Interviewer: What is the target, and where is its site?

Designer: It is a GNAT family N-acetyltransferase from an unclassified Mesorhizobium. The site is a surface of beta strands and neighboring loops.

Interviewer: The target sequence is: MLRYVACTPSYHRHWAVADIETDRCLGLVSYHDGHIRNKRAAIGYFINPAYQSRGMATEAVSAMLDFCVDDLGLHRLQAFIDPNNTPSRKLVEKLRFGREGLLRDHLRVGGIWRDEILYALLRTGRSSSAAVPALFPERAL

The starting design, a 73-residue minibinder, is: YIGDEPSKFLMELLSDVAKTYKIGNGDPVSDEDDLKKFLKDLLKQQDIEEDVSNMSMEEVEFVLRSLIIRFFR

The two are predicted to dock like this:
């Protein structure tokens, strides 16, 4: 009998993106696959396509990036984006993510393998914030 | 605007997702039974064998948020 040892460094948080006037949920933003020692995580977001052209996605993702850098002290933020998802590619490029490569057959969706583009943003490329609350030292493993 | 998500916002989002991406029959999501059904339908559509019958509602909601971001981004 084999035992599986759970990976302890992964963590996530989700937020709803809501329209202030209507209080309608327009999407989600998150970070996931956190790696405490290497101070990195991946980000994710989903915005209903009808709302992507309103600047709300960019605002929401930018606020999450600020939290990841300033509050969590993360150094490297990654995004995996379908090559055909032009709105998402434009969003992360506007937020100064750099393209690092094409990952062939990186995601399986509905039984079909899809490529993804790896984008990354380094803390030094986002802001000159001097201090961030140190959440990770309190959770030393 | 970003805030902590209550279950109400998740149900509204999933109702739009079900219709837009044809999850199950596109049925609206209005209660906890609908959340479990949505998760079952989503996993089946993705050819993922996972038994969700014993998951707590907190687990169901967390997994749904994670899968929506991963699958529909």
């Amino acid at each position: 009998m084999l035992r599986y040892v759970a990976c302890t460094p992964s963590y996530h948080r989700h937020w709803a993106v809501a329209d202030i006037e209507t209080d309608r949920c327009l999407g989600l933003v998150s970070y996931h696959d956190g790696h405490i020692r290497n101070k990195r995580a991946a980000i994710g977001y989903f915005i209903n396509p009808a709302y992507q052209s309103r600047g709300m996605a960019t605002e929401a993702v930018s606020a999450m990036l600020d939290f990841c850098v300033d509050d969590l002290g993360l150094h490297r933020l990654q995004a995996f984006i379908d090559p055909n998802n032009t709105p998402s590619r434009k969003l992360v490029e506007k937020l100064r993510f750099g393209r690092e490569g094409l990952l062939r057959d990186h995601l399986r969706v509905g039984g079909i393998w899809r490529d993804e583009i790896l984008y990354a943003l380094l803390r030094t490329g986002r802001s000159s914030s001097a201090a961030v609350p140190a959440l990770f030292p309190e959770r030393a493993l | 605007y970003i805030g902590d998500e209550p279950s109400k916002f998740l149900m509204e989002l999933l109702s739009d997702v079900a219709k837009t991406y044809k999850i199950g029959n596109g049925d609206p999501v209005s209660d906890e039974d609908d959340l479990k059904k949505f998760l079952k339908d989503l996993l089946k559509q993705q050819d993922i064998e996972e038994d969700v019958s014993n998951m707590s509602m907190e687990e169901v909601e967390f997994v749904l948020r994670s899968l929506i971001i991963r699958f529909f981004r």

How are changes to the binder judged?

Designer: Every structure and binding effect is a prediction from modelled interfaces, not a measurement. Each variant is made from the best design so far, the reference, and compared with it.

Interviewer: What does S66→D do in the binder's helix 3?

Designer: S66 has no assignable contacts, because the starting design has no reliable placement on the target. Predicted affinity stays about level. The placement remains uncertain, and the change is not kept.

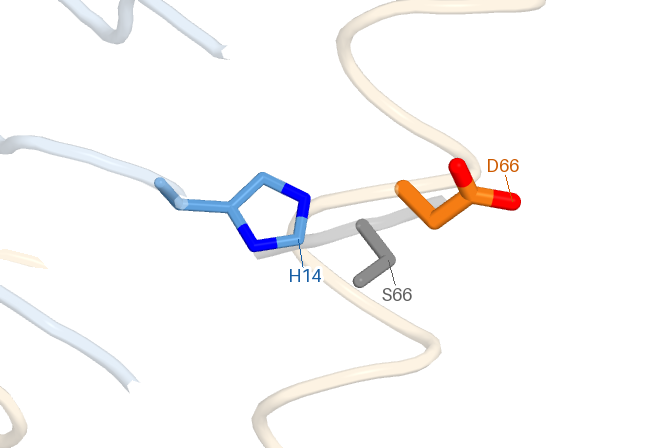
S66→D near target H14, with the old side chain gray, the new one orange and target residues blue. Each close-up shows one of several predicted models, with close polar atoms joined by dashes; a bond that most other predictions lack is treated as absent in the text.

Interviewer: And E12→Q in helix 1, together with S66→D?

Designer: Neither old residue has a known partner. The modelled interaction gets stronger, and this becomes the reference. Q12 hydrogen-bonds to the backbone of target D23 and C25 and rests against R24, while D66 grazes target H14. Since S66→D alone does little, E12→Q probably makes the difference, perhaps by removing a negative charge near D23.

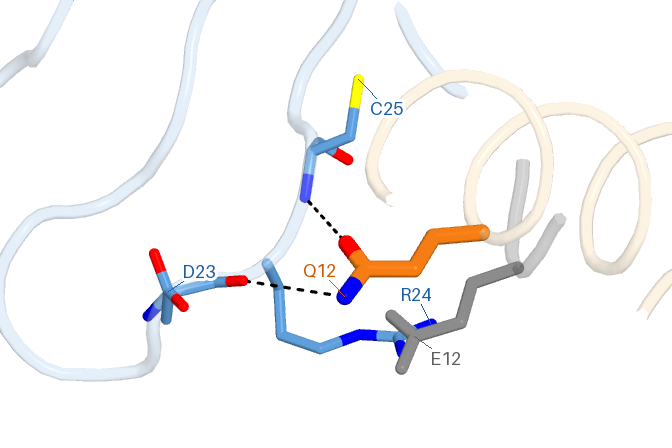
E12→Q beside target D23, R24 and C25.

Interviewer: What about D47→M, F62→P and R73→M?

Designer: Loop residue D47 touches target G110, and F62 in helix 3 lies against target T8 and H14. The terminal R73 hydrogen-bonds to the target's F80 backbone and forms a salt bridge with E116. The calculation disfavors this variant. It has no dependable placement; proline may disrupt the helix, but its effect is not isolated.

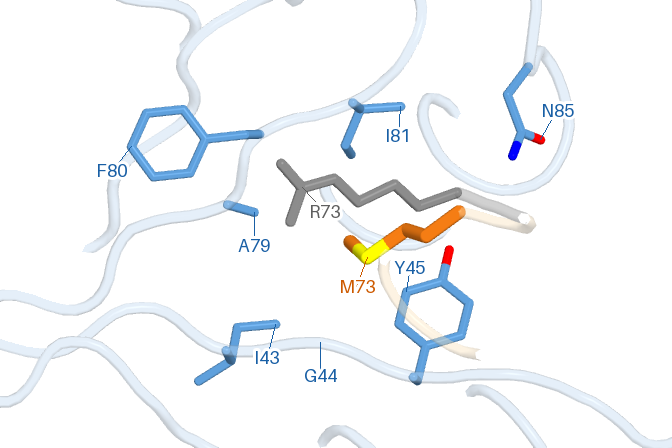
R73→M near target Y45, F80 and N85.

Interviewer: How does R65→M fare?

Designer: From helix 3, R65 contacts target C7, H14 and L28. Predicted affinity falls. The binder can no longer be placed reliably, so I can only infer that arginine's reach or charge matters here.

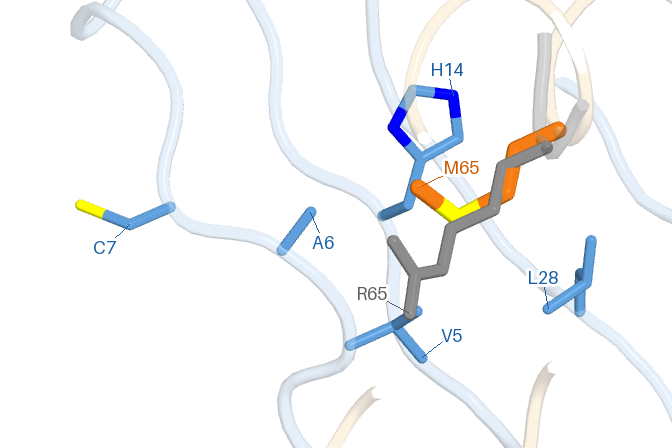
R65→M among target C7, H14 and L28.

Interviewer: What happens with P6→V, Y21→N and Q46→D?

Designer: In helix 1, P6 meets target V5 and C7, and Y21 brushes target P49. Q46 in helix 2 shares a backbone-to-backbone hydrogen bond with target G110. This variant is expected to be a much weaker binder. Its position is unresolved, leaving no contacts to explain why.

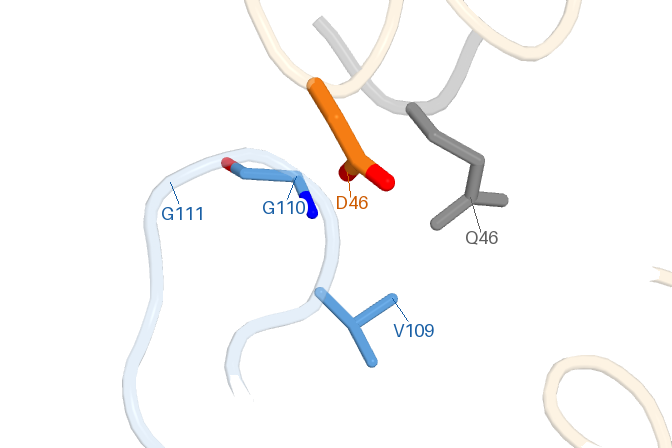
Q46→D near target V109, G110 and G111, with the variant laid onto the earlier design's pose.

Interviewer: What about K8→R in helix 1?

Designer: K8 forms a salt bridge with target D23. The change is predicted to improve binding and is carried forward. R8 keeps that bridge, and its broad guanidinium group may meet the carboxylate with better geometry.

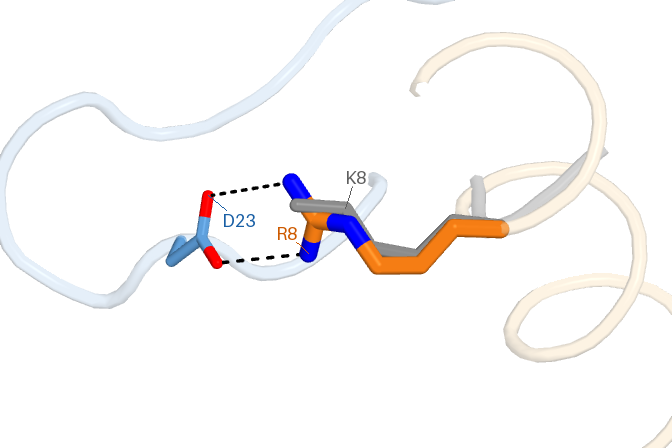
K8→R beside target D23.

Interviewer: And R65→W with D66→H?

Designer: R65 lies against target C7, H14 and L28, and D66 now forms a salt bridge with target R13. The modelled interaction gets far weaker. No trustworthy arrangement emerges. Tryptophan's bulk or the loss of the charge pair could be responsible.

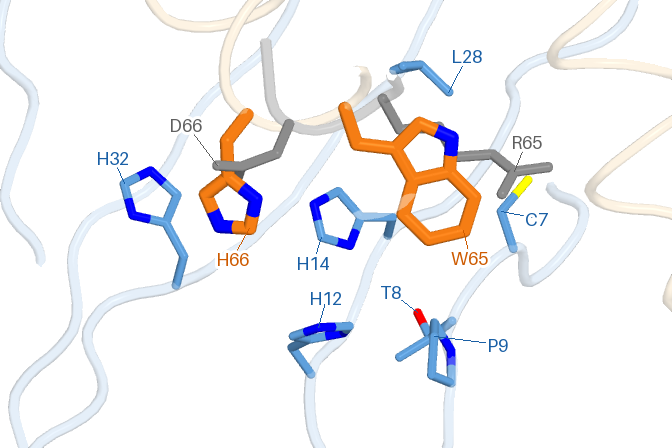
R65→W and D66→H near target C7, H14 and L28.

Interviewer: What comes of F9→L with R65→M?

Designer: F9 in helix 1 covers target V5, A16, A18, D23 and C25, while R65 has the same partners as before. Predicted affinity falls sharply. L9 loses V5 and D23, M65 loses C7, and the salt bridges from binder E5 to target R3 and binder D66 to target R13 disappear. New contacts by binder F62 and I68 apparently do not compensate. R65→M is already disfavored alone, so leucine's share is unclear.

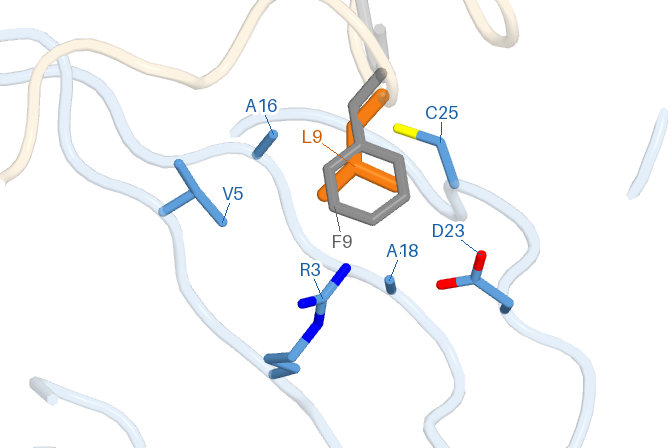
F9→L among target V5, A16, A18, D23 and C25.

Interviewer: How about Y21→Q and F62→L?

Designer: Y21 rests on target P49, and F62 on target T8, R13 and H14. The pair is strongly disfavored by the calculation. The binder has no settled position; losing aromatic surface at either spot might be the cause.

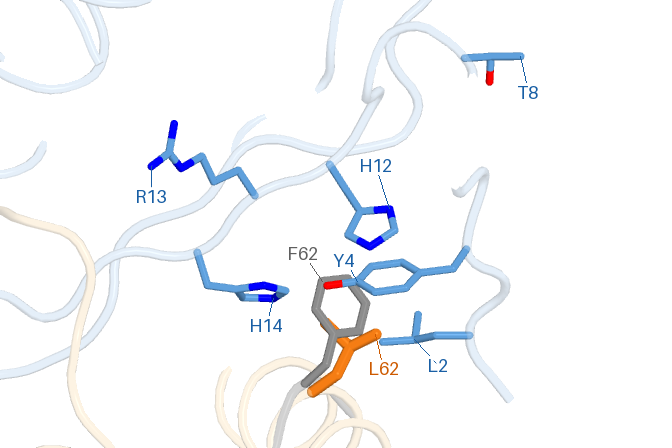
F62→L near target T8, R13 and H14.

Interviewer: What do P6→A, D47→K and I68→L do?

Designer: P6 touches target V5 and C7, D47 has no consistent partner, and I68 in helix 3 meets target F46. Predicted affinity rises, and all three enter the reference. A6 retains C7, K47 reaches target G110, and L68 spans target L28 and F46. Binder V17 also gains target P49. Leucine may fit its hydrophobic patch better, and alanine may suit the helix, but neither can be credited separately.

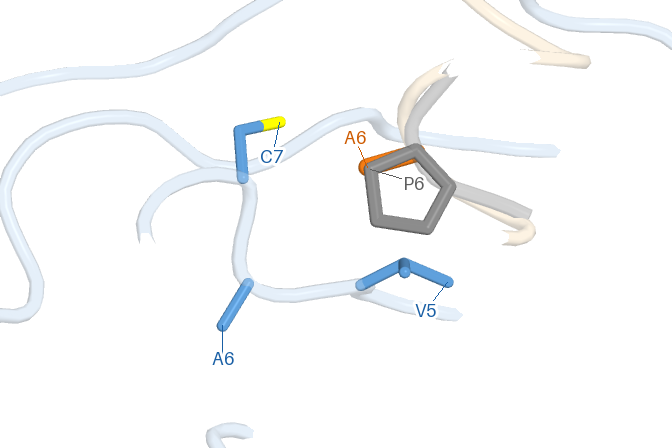
P6→A beside target V5, A6 and C7.

Interviewer: And L68→F with R73→L?

Designer: L68 sits against target L28 and F46, while R73 now only skims target Y45 and N85. These changes are predicted to impair binding greatly. F68 keeps F46 but loses L28, and L73 settles against target G44 and Y45. The rigid ring may fit poorly, or the terminal arginine may be missed.

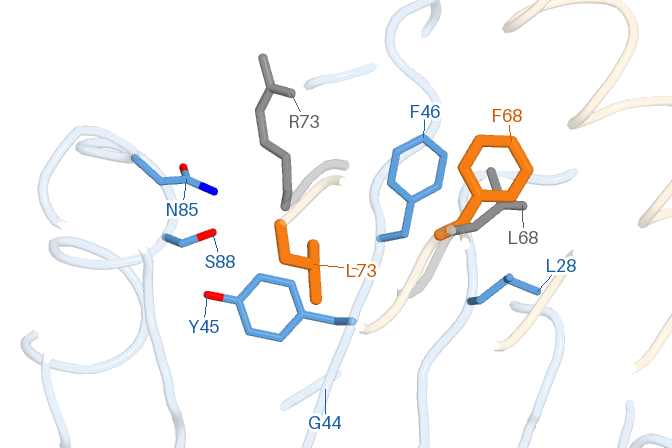
L68→F and R73→L near target L28, G44, Y45 and F46.

Interviewer: What about Q12→E and L13→Y?

Designer: Q12 hydrogen-bonds to the target backbone at D23 and C25 and touches R24. Its neighbor L13 nestles among target C25, L28, F46 and N48. The result is expected to be a far weaker binder. It cannot be positioned with confidence. Glutamate may repel D23, and tyrosine may crowd the leucine's space.

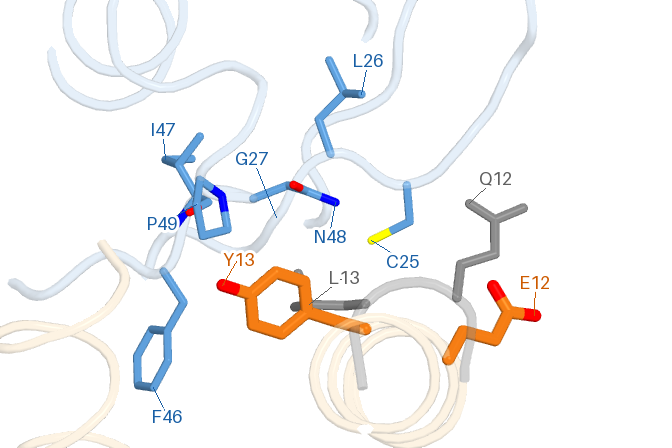
Q12→E and L13→Y near target C25, F46 and N48.

Interviewer: How do I69→K and R73→K fare?

Designer: I69 in helix 3 contacts target L28, G44 and Y45, and R73 lightly touches target Y45 and N85. The modelled interaction gets weaker. Yet K69 hydrogen-bonds to target H14 and S30, and K73 to target F80 and N85. Meanwhile, binder K47 loses target G110, and binder R65 loses target H14. The new bonds may not repay the cost of putting a charge against a hydrophobic surface.

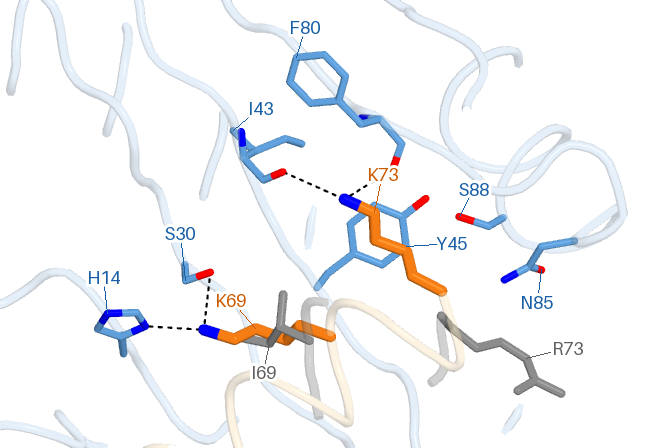
I69→K and R73→K near target H14, S30, Y45, F80 and N85.

Interviewer: What does K47→D do alone?

Designer: K47 leans on target G110. The calculation shows no clear preference, so lysine stays. D47 makes only glancing contact with G110. This suggests the earlier triple change owes more to position 6 or 68.

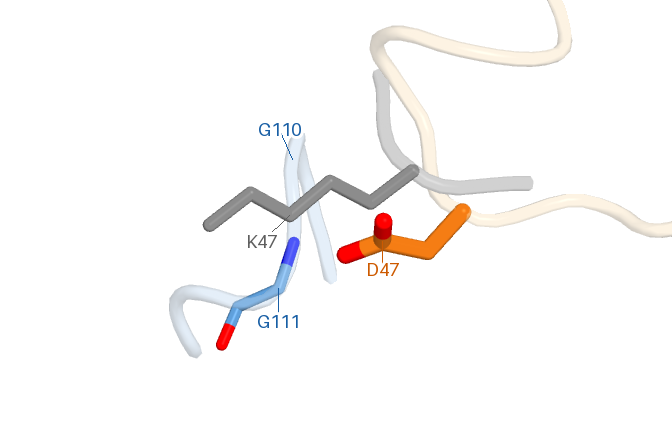
K47→D beside target G110 and G111.

Interviewer: And D4→E, A6→Q and E58→D?

Designer: Binder A6 touches target C7, while D4 in helix 1 and E58 in helix 3 lack steady partners. Predicted affinity drops steeply. E4 and D58 still lack partners, but Q6 hydrogen-bonds to the backbone of target A6 and T8, and binder R8 comes near the similarly charged target R3. A larger residue at position 6 may shift the helix, though the contacts do not clearly explain the loss.

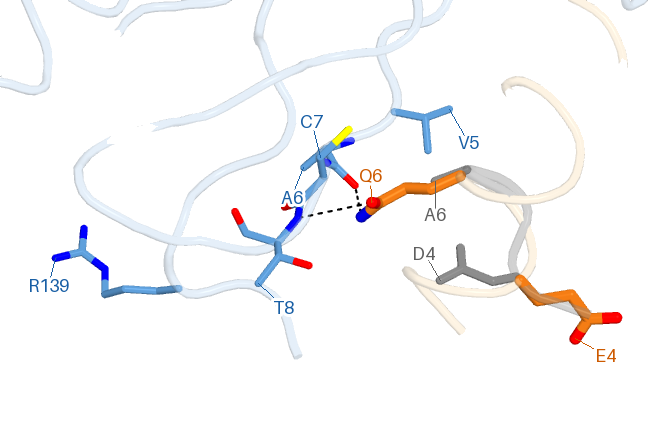
A6→Q and D4→E with target V5, A6, C7 and T8.

Interviewer: What happens with Q12→Y and F71→I?

Designer: Q12 has its hydrogen bonds to target D23 and C25, and F71 in helix 3 rests on target L107 and V109. The modelled interaction is about as strong as before, and the reference stands. I71 keeps those partners, while Y12 has no stable contact. Binder R8 and D16 lose their salt bridges, perhaps offset by added contacts from binder F9 and L13.

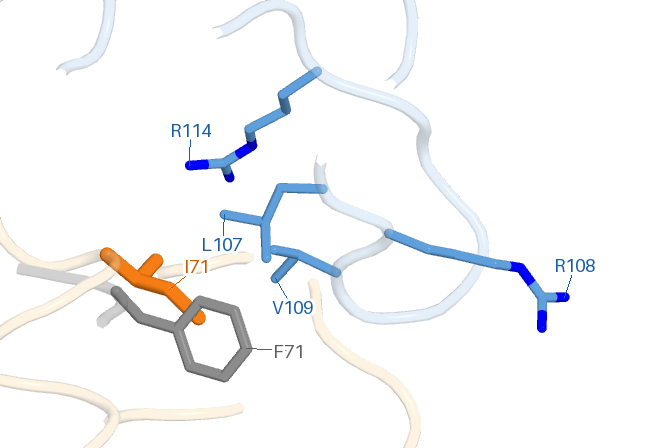
F71→I near target L107, V109 and R114.

Interviewer: How about A6→V with R8→H?

Designer: Binder A6 contacts target C7, and R8 pairs with target D23. The calculation heavily disfavors this variant. V6 only grazes target V5, and H8 scarcely reaches D23. Histidine, shorter and mostly neutral, is probably a poor substitute in the salt bridge, and branched valine may also fit the helix badly.

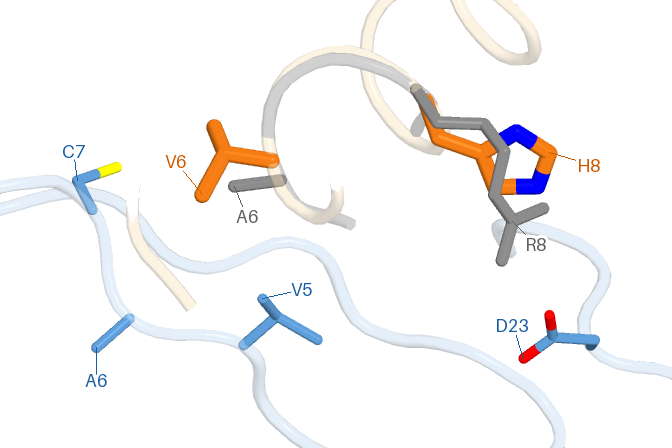
A6→V and R8→H near target V5, C7 and D23.

Interviewer: What comes of F9→L with F71→Y?

Designer: F9 covers target V5, A16, A18, D23 and C25, and F71 meets target L107 and V109. This variant is expected to be a stronger binder and becomes the reference. L9 keeps all those partners except D23, and Y71 retains its own. Binder I69 gains target H14, and binder R70 gains target H32, although binder R8 approaches the positive target R3. Helix 3 may sit more closely, but neither change is isolated. Leucine is evidently acceptable at position 9 in this setting, with R65 intact.

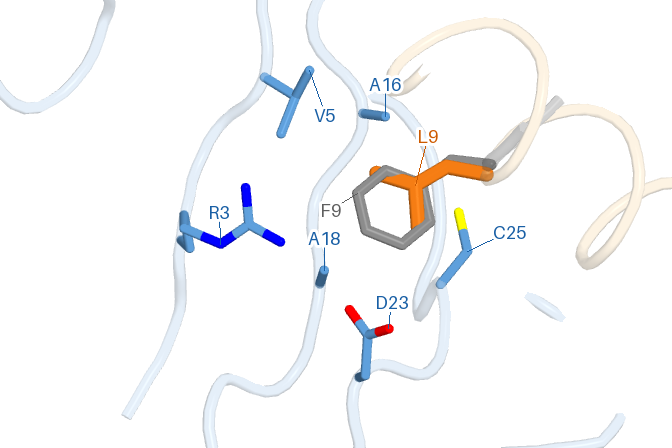
F9→L among target V5, A16, A18 and C25.

Interviewer: And Q12→K?

Designer: Q12 hydrogen-bonds to the backbone of target D23 and C25. Predicted affinity is essentially unchanged, so glutamine stays. K12 simply lies against D23. Avoiding a negative charge here may matter more than making those hydrogen bonds.

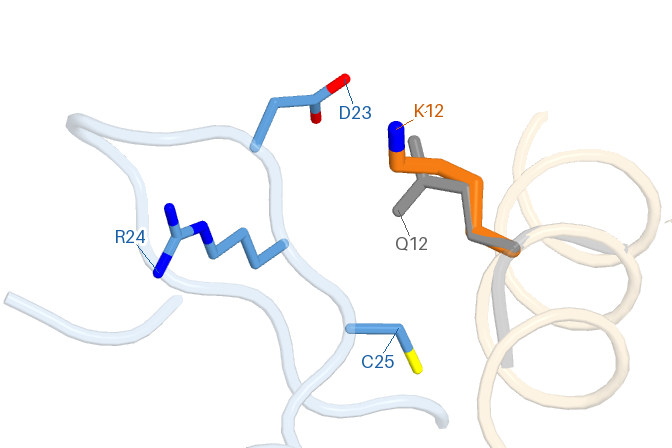
Q12→K beside target D23, R24 and C25.

Interviewer: Which design is best overall?

Designer: The one carrying P6→A, K8→R, F9→L, E12→Q, D47→K, S66→D, I68→L and F71→Y. It has a confidently modelled interface and is predicted to bind far better than the start. Its sequence is: YIGDEASRLLMQLLSDVAKTYKIGNGDPVSDEDDLKKFLKDLLKQQKIEEDVSNMSMEEVEFVLRDLLIRYFR

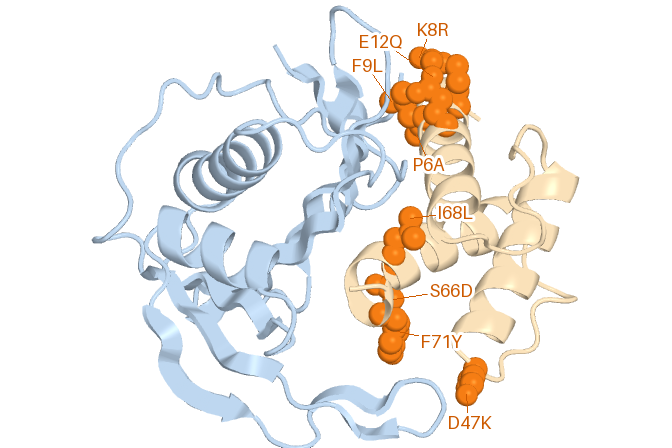
The final complex, with the target pale blue, the binder pale orange and side chains that differ from the start as orange spheres.

Interviewer: What does this target want from a binder?

Designer: The predictions favor an interface carried by helices 1 and 3, with hydrophobic contacts bordered by charge pairs. In helix 1, L9 covers target V5, A16, A18 and C25, L13 and V17 meet target F46, and Y21 rests on target P49. Binder E5, R8 and D16 pair with target R3, D23 and R24, respectively, with arginine preferred over lysine at position 8. Alanine suits position 6, and position 12 accepts several side chains but appears to disfavor glutamate.

In helix 3, the favored design has an aromatic F62 against target T8 and H14, and R65 across target C7, H14 and L28. Aliphatic L68 and I69 share target L28, F72 meets target F46, and position 71 offers a hydrophobic surface to target L107 and V109. The charge at loop position 47 seems to matter little.

The predictions argue most directly against replacing binder R65. More tentatively, because these changes come in combinations, they discourage larger residues at 6, histidine at 8, aromatic rings at 13 or 68, lysine at 69, and giving up Y21, F62 or R73. Extra hydrogen bonds alone do not ensure a stronger predicted interaction.